# Designing a nanobody against acylphosphatase

Target, acylphosphatase: MVAYRVFLSGIVQGVGFRAYTKTLAESYGLDGWVRNMPDGRVEVFVQGDKDTVWDFFKKLSEGPPLSKVELMEIRKEVIRDEERGFSVRY

Starting nanobody, numbered sequentially along its chain: QVQLQESGGGLVQAGGSLRLSCAASGTTSGIEFMGWYRQAPGKERELVAGIFSDGTLIYADSVKSRFTISRDNAKNTVYLQMNSLKPEDTAVYYCAAIRRRYERKDYWGQGTQVTVSS

The two are predicted to dock like this:
Amino acid sequence: MVAYRVFLSGIVQGVGFRAYTKTLAESYGLDGWVRNMPDGRVEVFVQGDKDTVWDFFKKLSEGPPLSKVELMEIRKEVIRDEERGFSVRY
Amino acid sequence: QVQLQESGGGLVQAGGSLRLSCAASGTTSGIEFMGWYRQAPGKERELVAGIFSDGTLIYADSVKSRFTISRDNAKNTVYLQMNSLKPEDTAVYYCAAIRRRYERKDYWGQGTQVTVSS
């Protein structure tokens, strides 16, 4: 079990990125959340199996149509037992 | 099989710079990720920086402003330019390549020591 905070830069807001991320995380059975940041980035918290989270990062880098992920910045986090399911936050 | 050869480590004073290189050879088609991890004594190995096959860059946020990852596709080589080095950057740095689609096996270099003195 690992947990990460992820910051995504590029063409990532206004392109359905949060919905894409939620659907992707749910398909992998990962817990966490996604939100738009005021500075134009997308922020993700994700936790789950180490290998599954890595596959999630690869798919996240691809993004939905019309998006362009240029940079991902990651921060290792402590597992949050209270975080269950995957949600969009505002 | 993939073989990874690291170079560029060493001893440097705080504030200094080093450039690491990692050349991949062997069966390099299908590599999905190349990058650098580091391990300090008593700590887990952690991702530092890398490049996905589609060109997306990934960094640990603690090094993003100081380190730059780059790739020479013709040479199957990734470089890590490390600037403004701090004593907490002291670790063994490992190159990694991932070909999960073909072998589900991570490939690792032998590691190169980076030591930053205050």
């Amino acid at each position: 079990m690992v947990a990460y905070r992820v910051f995504l830069s590029g063409i990532v807001q206004g392109v359905g990125f949060r919905a894409y991320t939620k659907t992707l995380a749910e398909s992998y059975g990962l817990d966490g959340w996604v939100r738009n940041m005021p500075d134009g980035r997308v922020e993700v918290f994700v936790q789950g199996d180490k290998d599954t989270v890595w596959d999630f990062f690869k798919k996240l880098s691809e993004g939905p149509p019309l998006s362009k992920v240029e940079l991902m910045e990651i921060r290792k986090e402590v597992i949050r037992d209270e975080e269950r399911g995957f949600s969009v936050r505002y | 099989q993939v073989q990874l050869q690291e170079s560029g480590g060493g001893l440097v004073q705080a504030g200094g710079s080093l450039r690491l290189s990692c050349a991949a050879s062997g069966t390099t088609s299908g590599i999905e990720f190349m990058g650098w991890y580091r391990q300090a004594p008593g700590k887990e190995r952690e991702l530092v920086a890398g490049i996905f096959s589609d060109g997306t860059l990934i960094y640990a946020d603690s090094v993003k402003s100081r380190f730059t990852i780059s790739r020479d596709n013709a040479k199957n080589t990734v470089y890590l330019q490390m600037n403004s080095l701090k004593p907490e950057d002291t670790a063994v740095y490992y190159c990694a390549a991932i070909r999960r689609r073909y072998e589900r096996k991570d490939y690792w270099g032998q590691g190169t020591q980076v030591t930053v003195s205050s």

All structures and outcomes here are computed predictions, with no experiment behind them.

## Design 1: Y59W+R100N

Problem: In the binder's CDR2, Tyr59 rests on target Leu71 and pairs backbones with Met72 and Ile74. In CDR3, Arg100 forms a salt bridge with target Asp55. What do tryptophan and asparagine do here?

Solution: The predicted loss is large, and the starting nanobody remains the running best. No reliable pose emerges. Added bulk or the missing charge could be responsible.

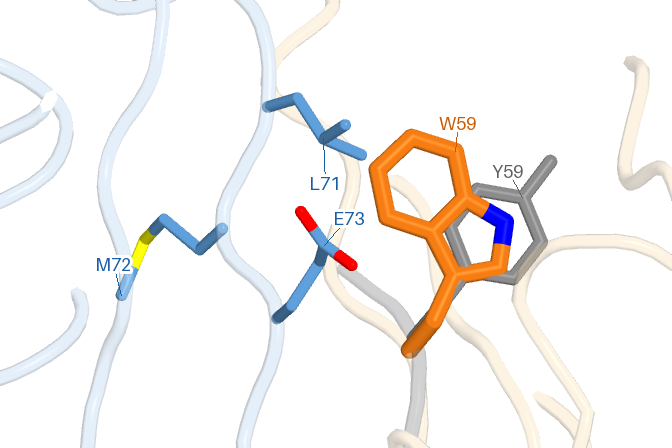
Y59W overlaid on the earlier pose near target Leu71, Met72 and Glu73, with the old side chain gray, the new one orange and target residues blue. In every panel, a dashed line is a polar contact in that particular model; the discussion ignores those that don't recur across predictions.

## Design 2: D106T

Problem: Binder Asp106, in CDR3, has no lasting contact with the target. How does threonine compare?

Solution: The modelled interaction gets much weaker, so Asp106 stays. The complex cannot be placed with confidence, which the contacts do not explain.

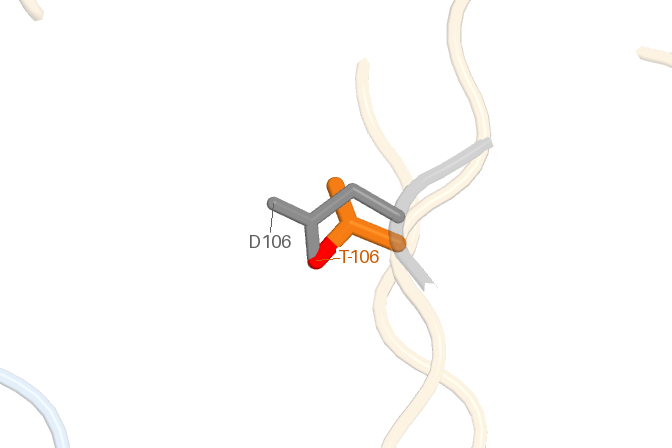
D106T overlaid on the earlier pose, with no target residue nearby.

## Design 3: T56I+R100K

Problem: CDR2 Thr56 sits against target Ser61, Val69 and Met72 and hydrogen-bonds to the Val69 backbone. Arg100 bridges to target Asp55. What follows from isoleucine and lysine?

Solution: A large predicted loss rules the pair out. Ile56 keeps Ser61 and Val69 but loses Met72 and, lacking a hydroxyl, the hydrogen bond. The shorter Lys100 makes no steady contact. Either replacement may be costly.

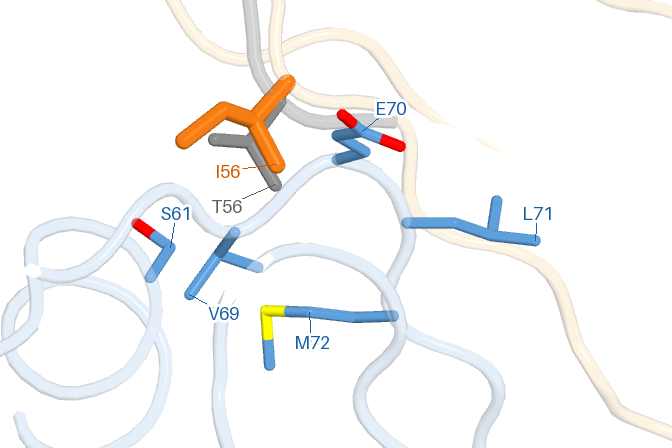
T56I among target Ser61, Val69 and Met72.

## Design 4: F33V+I58W

Problem: CDR1 Phe33 lies against target Trp54, and CDR2 Ile58 against target Met72 and Ile74. What happens when the first shrinks and the second grows?

Solution: The modelled interaction is far weaker, and neither replacement is kept. With no trustworthy pose, both lost aromatic packing and crowding at 58 remain possible causes.

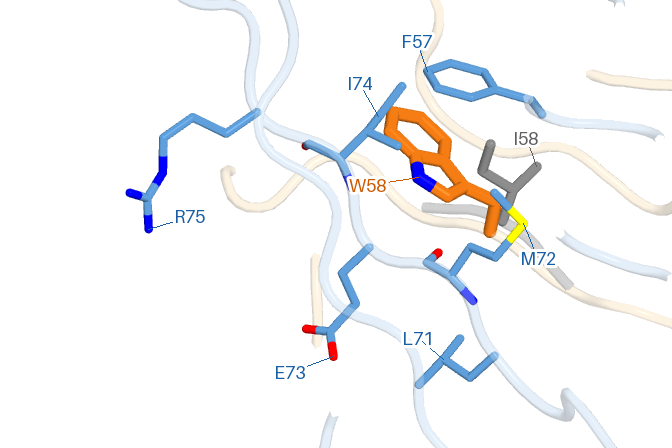
I58W overlaid on the earlier pose near target Phe57, Met72 and Ile74.

## Design 5: S29F

Problem: CDR1 Ser29 makes no steady target contact. Does phenylalanine change anything?

Solution: It brings a predicted gain and becomes the running best. Phe29 also stays off the target, while binder Arg100 gains packing on target Trp54 and binder Asp54 loses its hydrogen bond to target Ser61. The benefit is probably indirect, perhaps through loop shape.

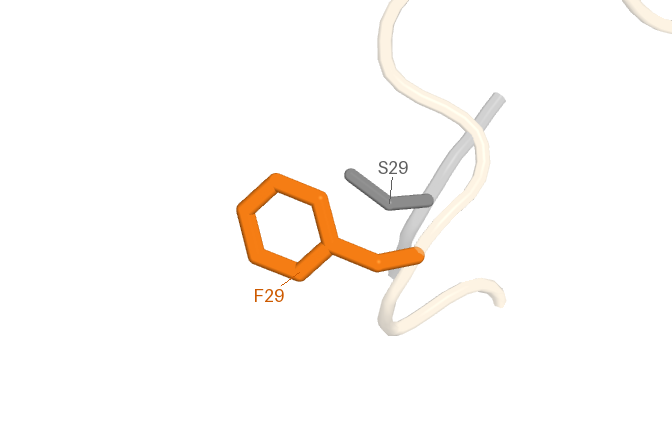
S29F, with no target residue nearby.

## Design 6: E32D+L57K

Problem: CDR1 Glu32 leans on target Lys58, and CDR2 Leu57 pairs backbones with target Glu70 and Met72. How do a shorter acid and a lysine fare?

Solution: The modelled interaction gets weaker, and the running best stands. Both positions keep their contacts, and binder Asp54 regains its bond to target Ser61, so the contacts leave the loss unexplained.

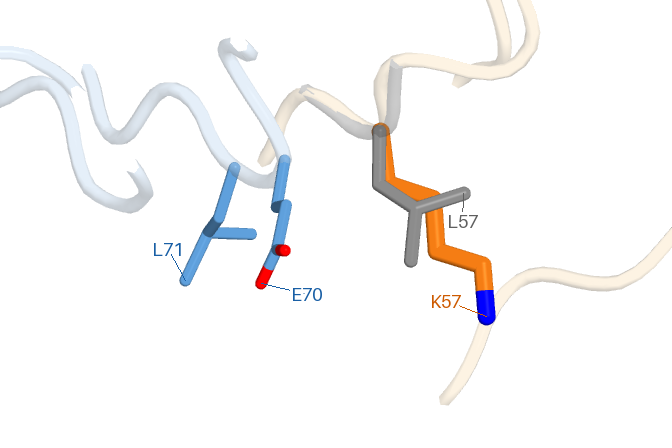
L57K beside target Glu70 and Leu71.

## Design 7: L57A+Y59E

Problem: Binder Leu57 and Tyr59 both hydrogen-bond to the backbone of a target strand, and Tyr59 covers target Leu71. What do alanine and glutamate do?

Solution: The pair is dropped after a large predicted loss. Backbone pairing and the Leu71 contact survive, but binder Arg100 loses its contacts with target Asp51 and Trp54. The new side chains may support the strand pairing less well, and glutamate is probably a poor partner for leucine.

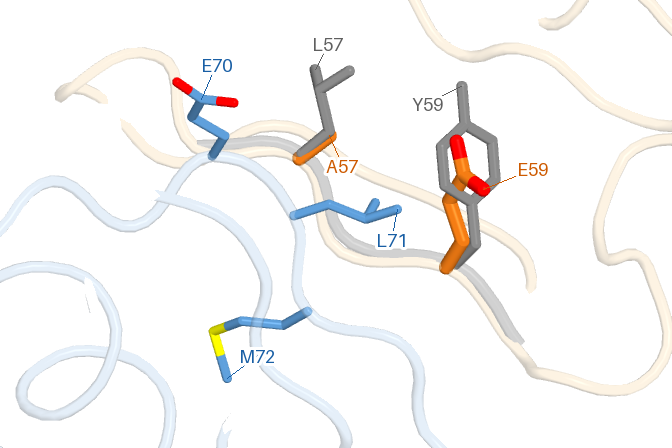
Y59E and L57A along target Glu70, Leu71 and Met72.

## Design 8: I58F

Problem: Binder Ile58 nestles against target Met72 and Ile74. How does phenylalanine alone compare?

Solution: The modelled interaction weakens sharply, so Ile58 stays. No dependable pose is found. Both residues are hydrophobic, which suggests that the ring's size or shape is at fault.

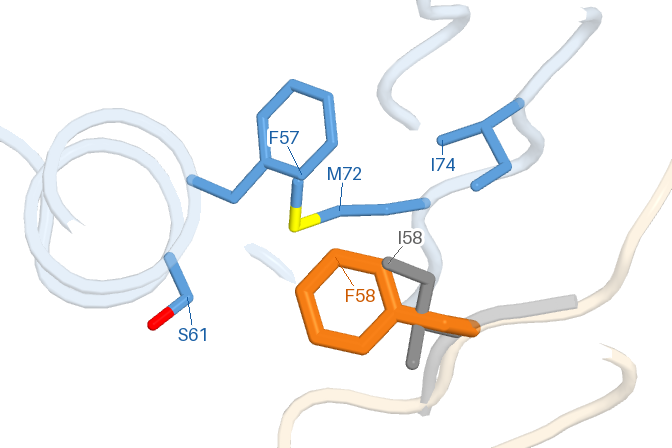
I58F overlaid on the earlier pose near target Phe57, Met72 and Ile74.

## Design 9: F33Y

Problem: Binder Phe33 contacts target Trp54. What does an added hydroxyl do?

Solution: The result is a large predicted loss, and Phe33 is retained. Tyr33 still meets Trp54, and binder Lys64 gains a salt bridge to target Glu73, so the contacts offer no clear cause. A polar group may be unwelcome beside the tryptophan.

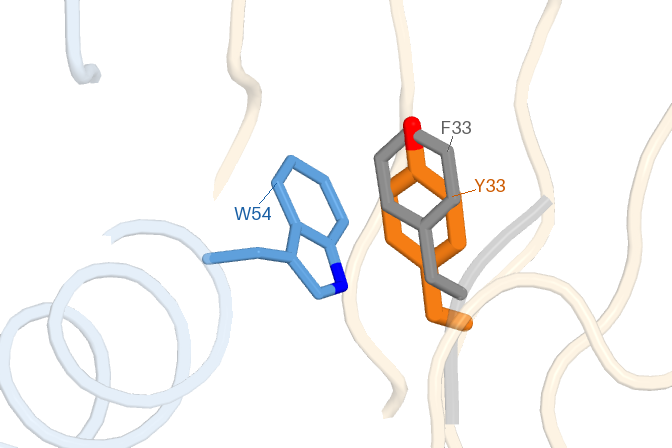
F33Y against target Trp54.

## Design 10: L57Q

Problem: Binder Leu57 holds target Glu70 and Met72 through its backbone. Does glutamine there make a difference?

Solution: The modelled interaction gets weaker, leaving the running best in place. The backbone bonds persist, so the side chain itself seems to matter. A sizeable hydrophobic group may steady this strand better than a polar one.

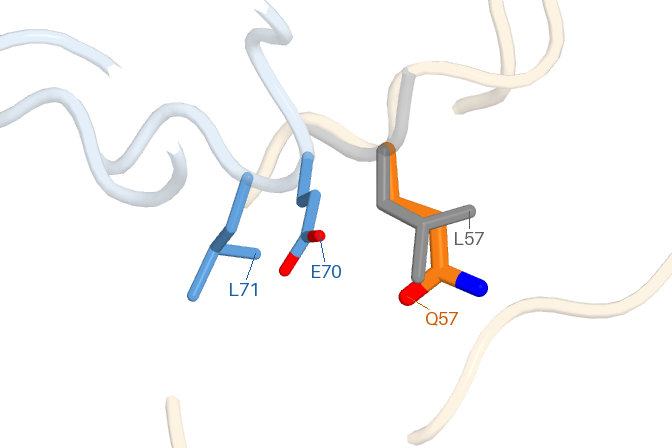
L57Q beside target Glu70 and Leu71.

## Design 11: D54Y

Problem: CDR2 Asp54 now only grazes target Ser61 and Glu62. What does tyrosine do?

Solution: A predicted gain makes this the running best, with S29F+D54Y. Tyr54 lies against Glu62, and binder Thr56 adds a hydrogen bond to the target Ser61 backbone. Removing a negative charge beside a glutamate plausibly helps.

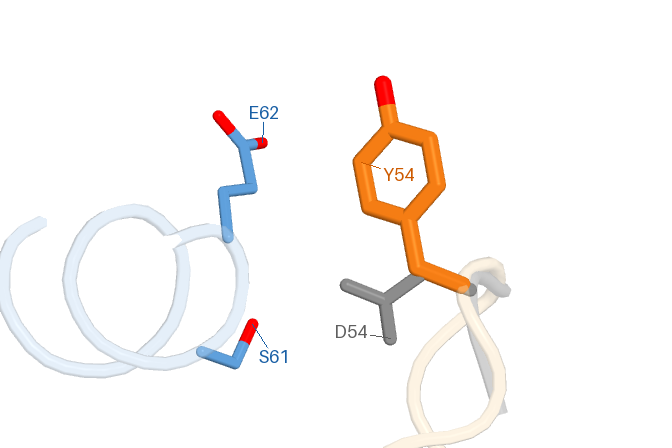
D54Y near target Ser61 and Glu62.

## Design 12: T56S+I58Y

Problem: Binder Thr56 hydrogen-bonds to the backbones of target Ser61 and Val69 and touches Met72. Binder Ile58 contacts target Met72 and Ile74. How do serine and tyrosine fare?

Solution: The predicted loss is large, and both are discarded. Again, an aromatic residue at 58 comes with no credible pose. It is the likelier cause, though the missing methyl at 56 may contribute.

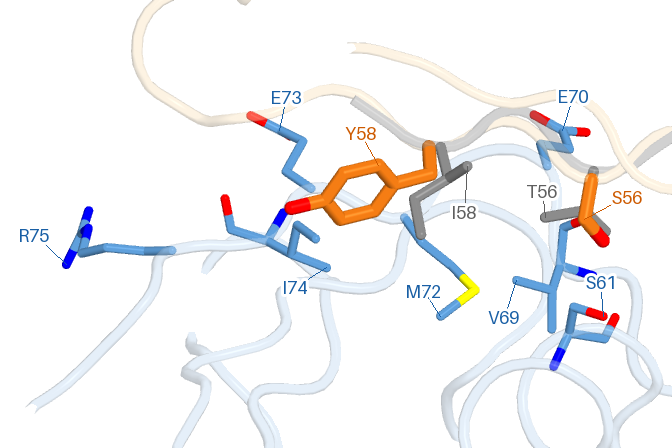
T56S and I58Y overlaid on the earlier pose near target Ser61, Val69, Met72 and Ile74.

## Design 13: F33D

Problem: Binder Phe33 rests on target Trp54, with target Lys58 close by. What does aspartate do?

Solution: The modelled interaction gets weaker, so Phe33 stays. Asp33 leaves Trp54 for a salt bridge with Lys58, and binder Leu47 now touches Trp54. The new charge pair apparently cannot make up for the nonpolar ring.

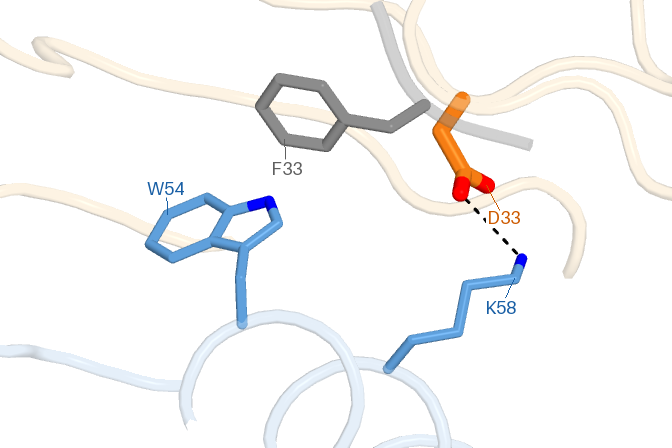
F33D near target Trp54 and Lys58.

## Design 14: Y54N+E103Y

Problem: Binder Tyr54 lies against target Glu62, while CDR3 Glu103 has no steady target contact. What follows from asparagine at 54 and tyrosine at 103?

Solution: Together they give a predicted gain and are carried into the running best. Asn54 hydrogen-bonds to the side chain and backbone of target Ser61, while Tyr103 stays off the target. Binder Arg104 takes over the bridge to target Asp51 from Arg100 and packs against Trp54. Neutral hydrogen bonding may suit position 54, but neither replacement can be credited alone.

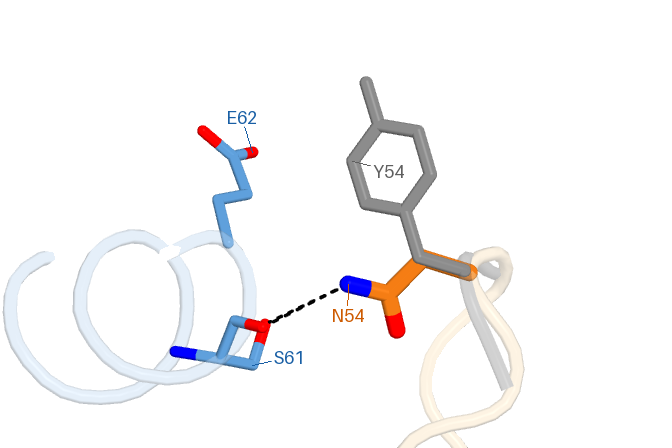
Y54N near target Ser61 and Glu62.

## Design 15: N54S

Problem: Binder Asn54 hydrogen-bonds to target Ser61. How does the smaller serine compare?

Solution: The modelled interaction is about the same, and Asn54 is kept. Ser54 makes the same bonds, suggesting that either small, neutral polar residue serves.

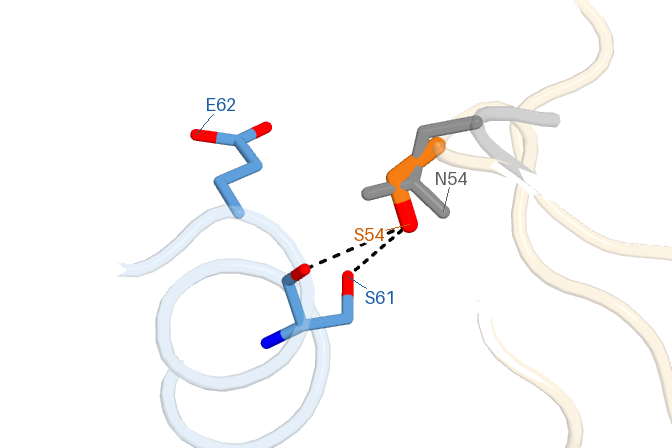
N54S near target Ser61 and Glu62.

## Design 16: L57F

Problem: Binder Leu57 pairs backbones with target Glu70 and Met72. What does a ring do here?

Solution: The prediction is essentially unchanged, and Leu57 stays. Binder Phe57 preserves the pairing. Given the losses in designs carrying glutamine, lysine or alanine, this position seems to prefer hydrophobic bulk.

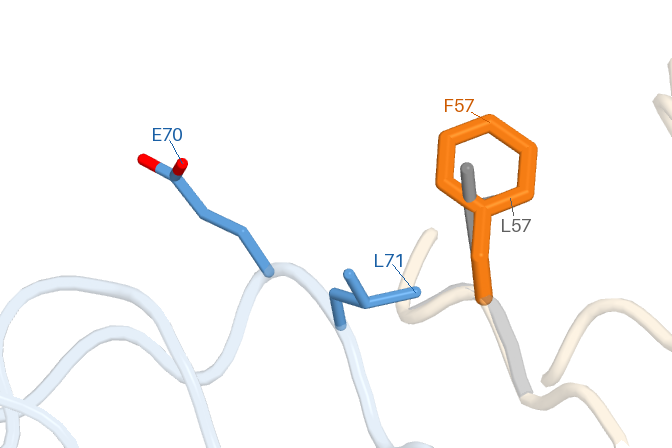
L57F beside target Glu70 and Leu71.

## Design 17: K105R+D106T

Problem: Neither Lys105 nor Asp106 in CDR3 steadily touches the target. What do arginine and threonine do together?

Solution: There is no real predicted change, so the running best stands. Both remain off the target. Binder Arg104 gains contacts with target Asp51 and Asp55, while Asn54 loses its bond to the target Ser61 side chain. D106T was costly in design 2, so its effect seems to depend on Arg105 or the replacements kept since.

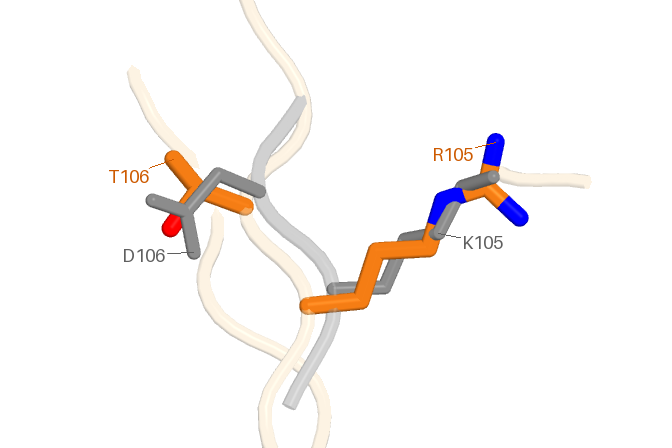
K105R and D106T, with no target residue nearby.

## What the predictions favor

The overall best is design 14, carrying S29F+D54N+E103Y. It has a confidently modelled interface and a large predicted gain over the start.

Final nanobody: QVQLQESGGGLVQAGGSLRLSCAASGTTFGIEFMGWYRQAPGKERELVAGIFSNGTLIYADSVKSRFTISRDNAKNTVYLQMNSLKPEDTAVYYCAAIRRRYYRKDYWGQGTQVTVSS

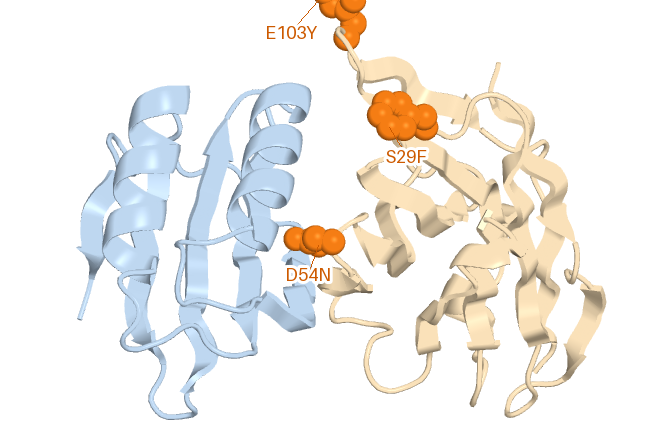
The final complex, with the target pale blue, the binder pale orange and side chains that differ from the start as orange spheres.

Along the target strand from Val69 to Ile74, the predictions favor backbone pairing by binder Leu57, Tyr59 and Asp61. They prefer leucine or phenylalanine at 57 and isoleucine at 58, against target Met72 and Ile74. Thr56 supplies packing and a hydroxyl for the target Val69 backbone. Thr56 and Tyr59 look worth keeping, though each was only changed alongside another residue.

On the target's helix, Trp54 is met by binder Phe33, Phe52 and Ile98, with a nonpolar ring favored at 33. Near target Ser61 and Glu62, binder position 54 does best with a neutral residue such as asparagine or serine.

Around this core, binder Arg100 and Arg104 pair with target Asp55 and Asp51, and framework Glu44 and Asp61 with target Lys76 and Arg75. Both designs that replace Arg100 show large predicted losses, although each also carries another replacement.

The predictions argue against aromatics at binder position 58, polar groups at 33 and 57, and an acid at 54. Positions off the interface also deserve attention, since replacements at 29 and 106 shift the predicted outcome from residues with no steady target contact.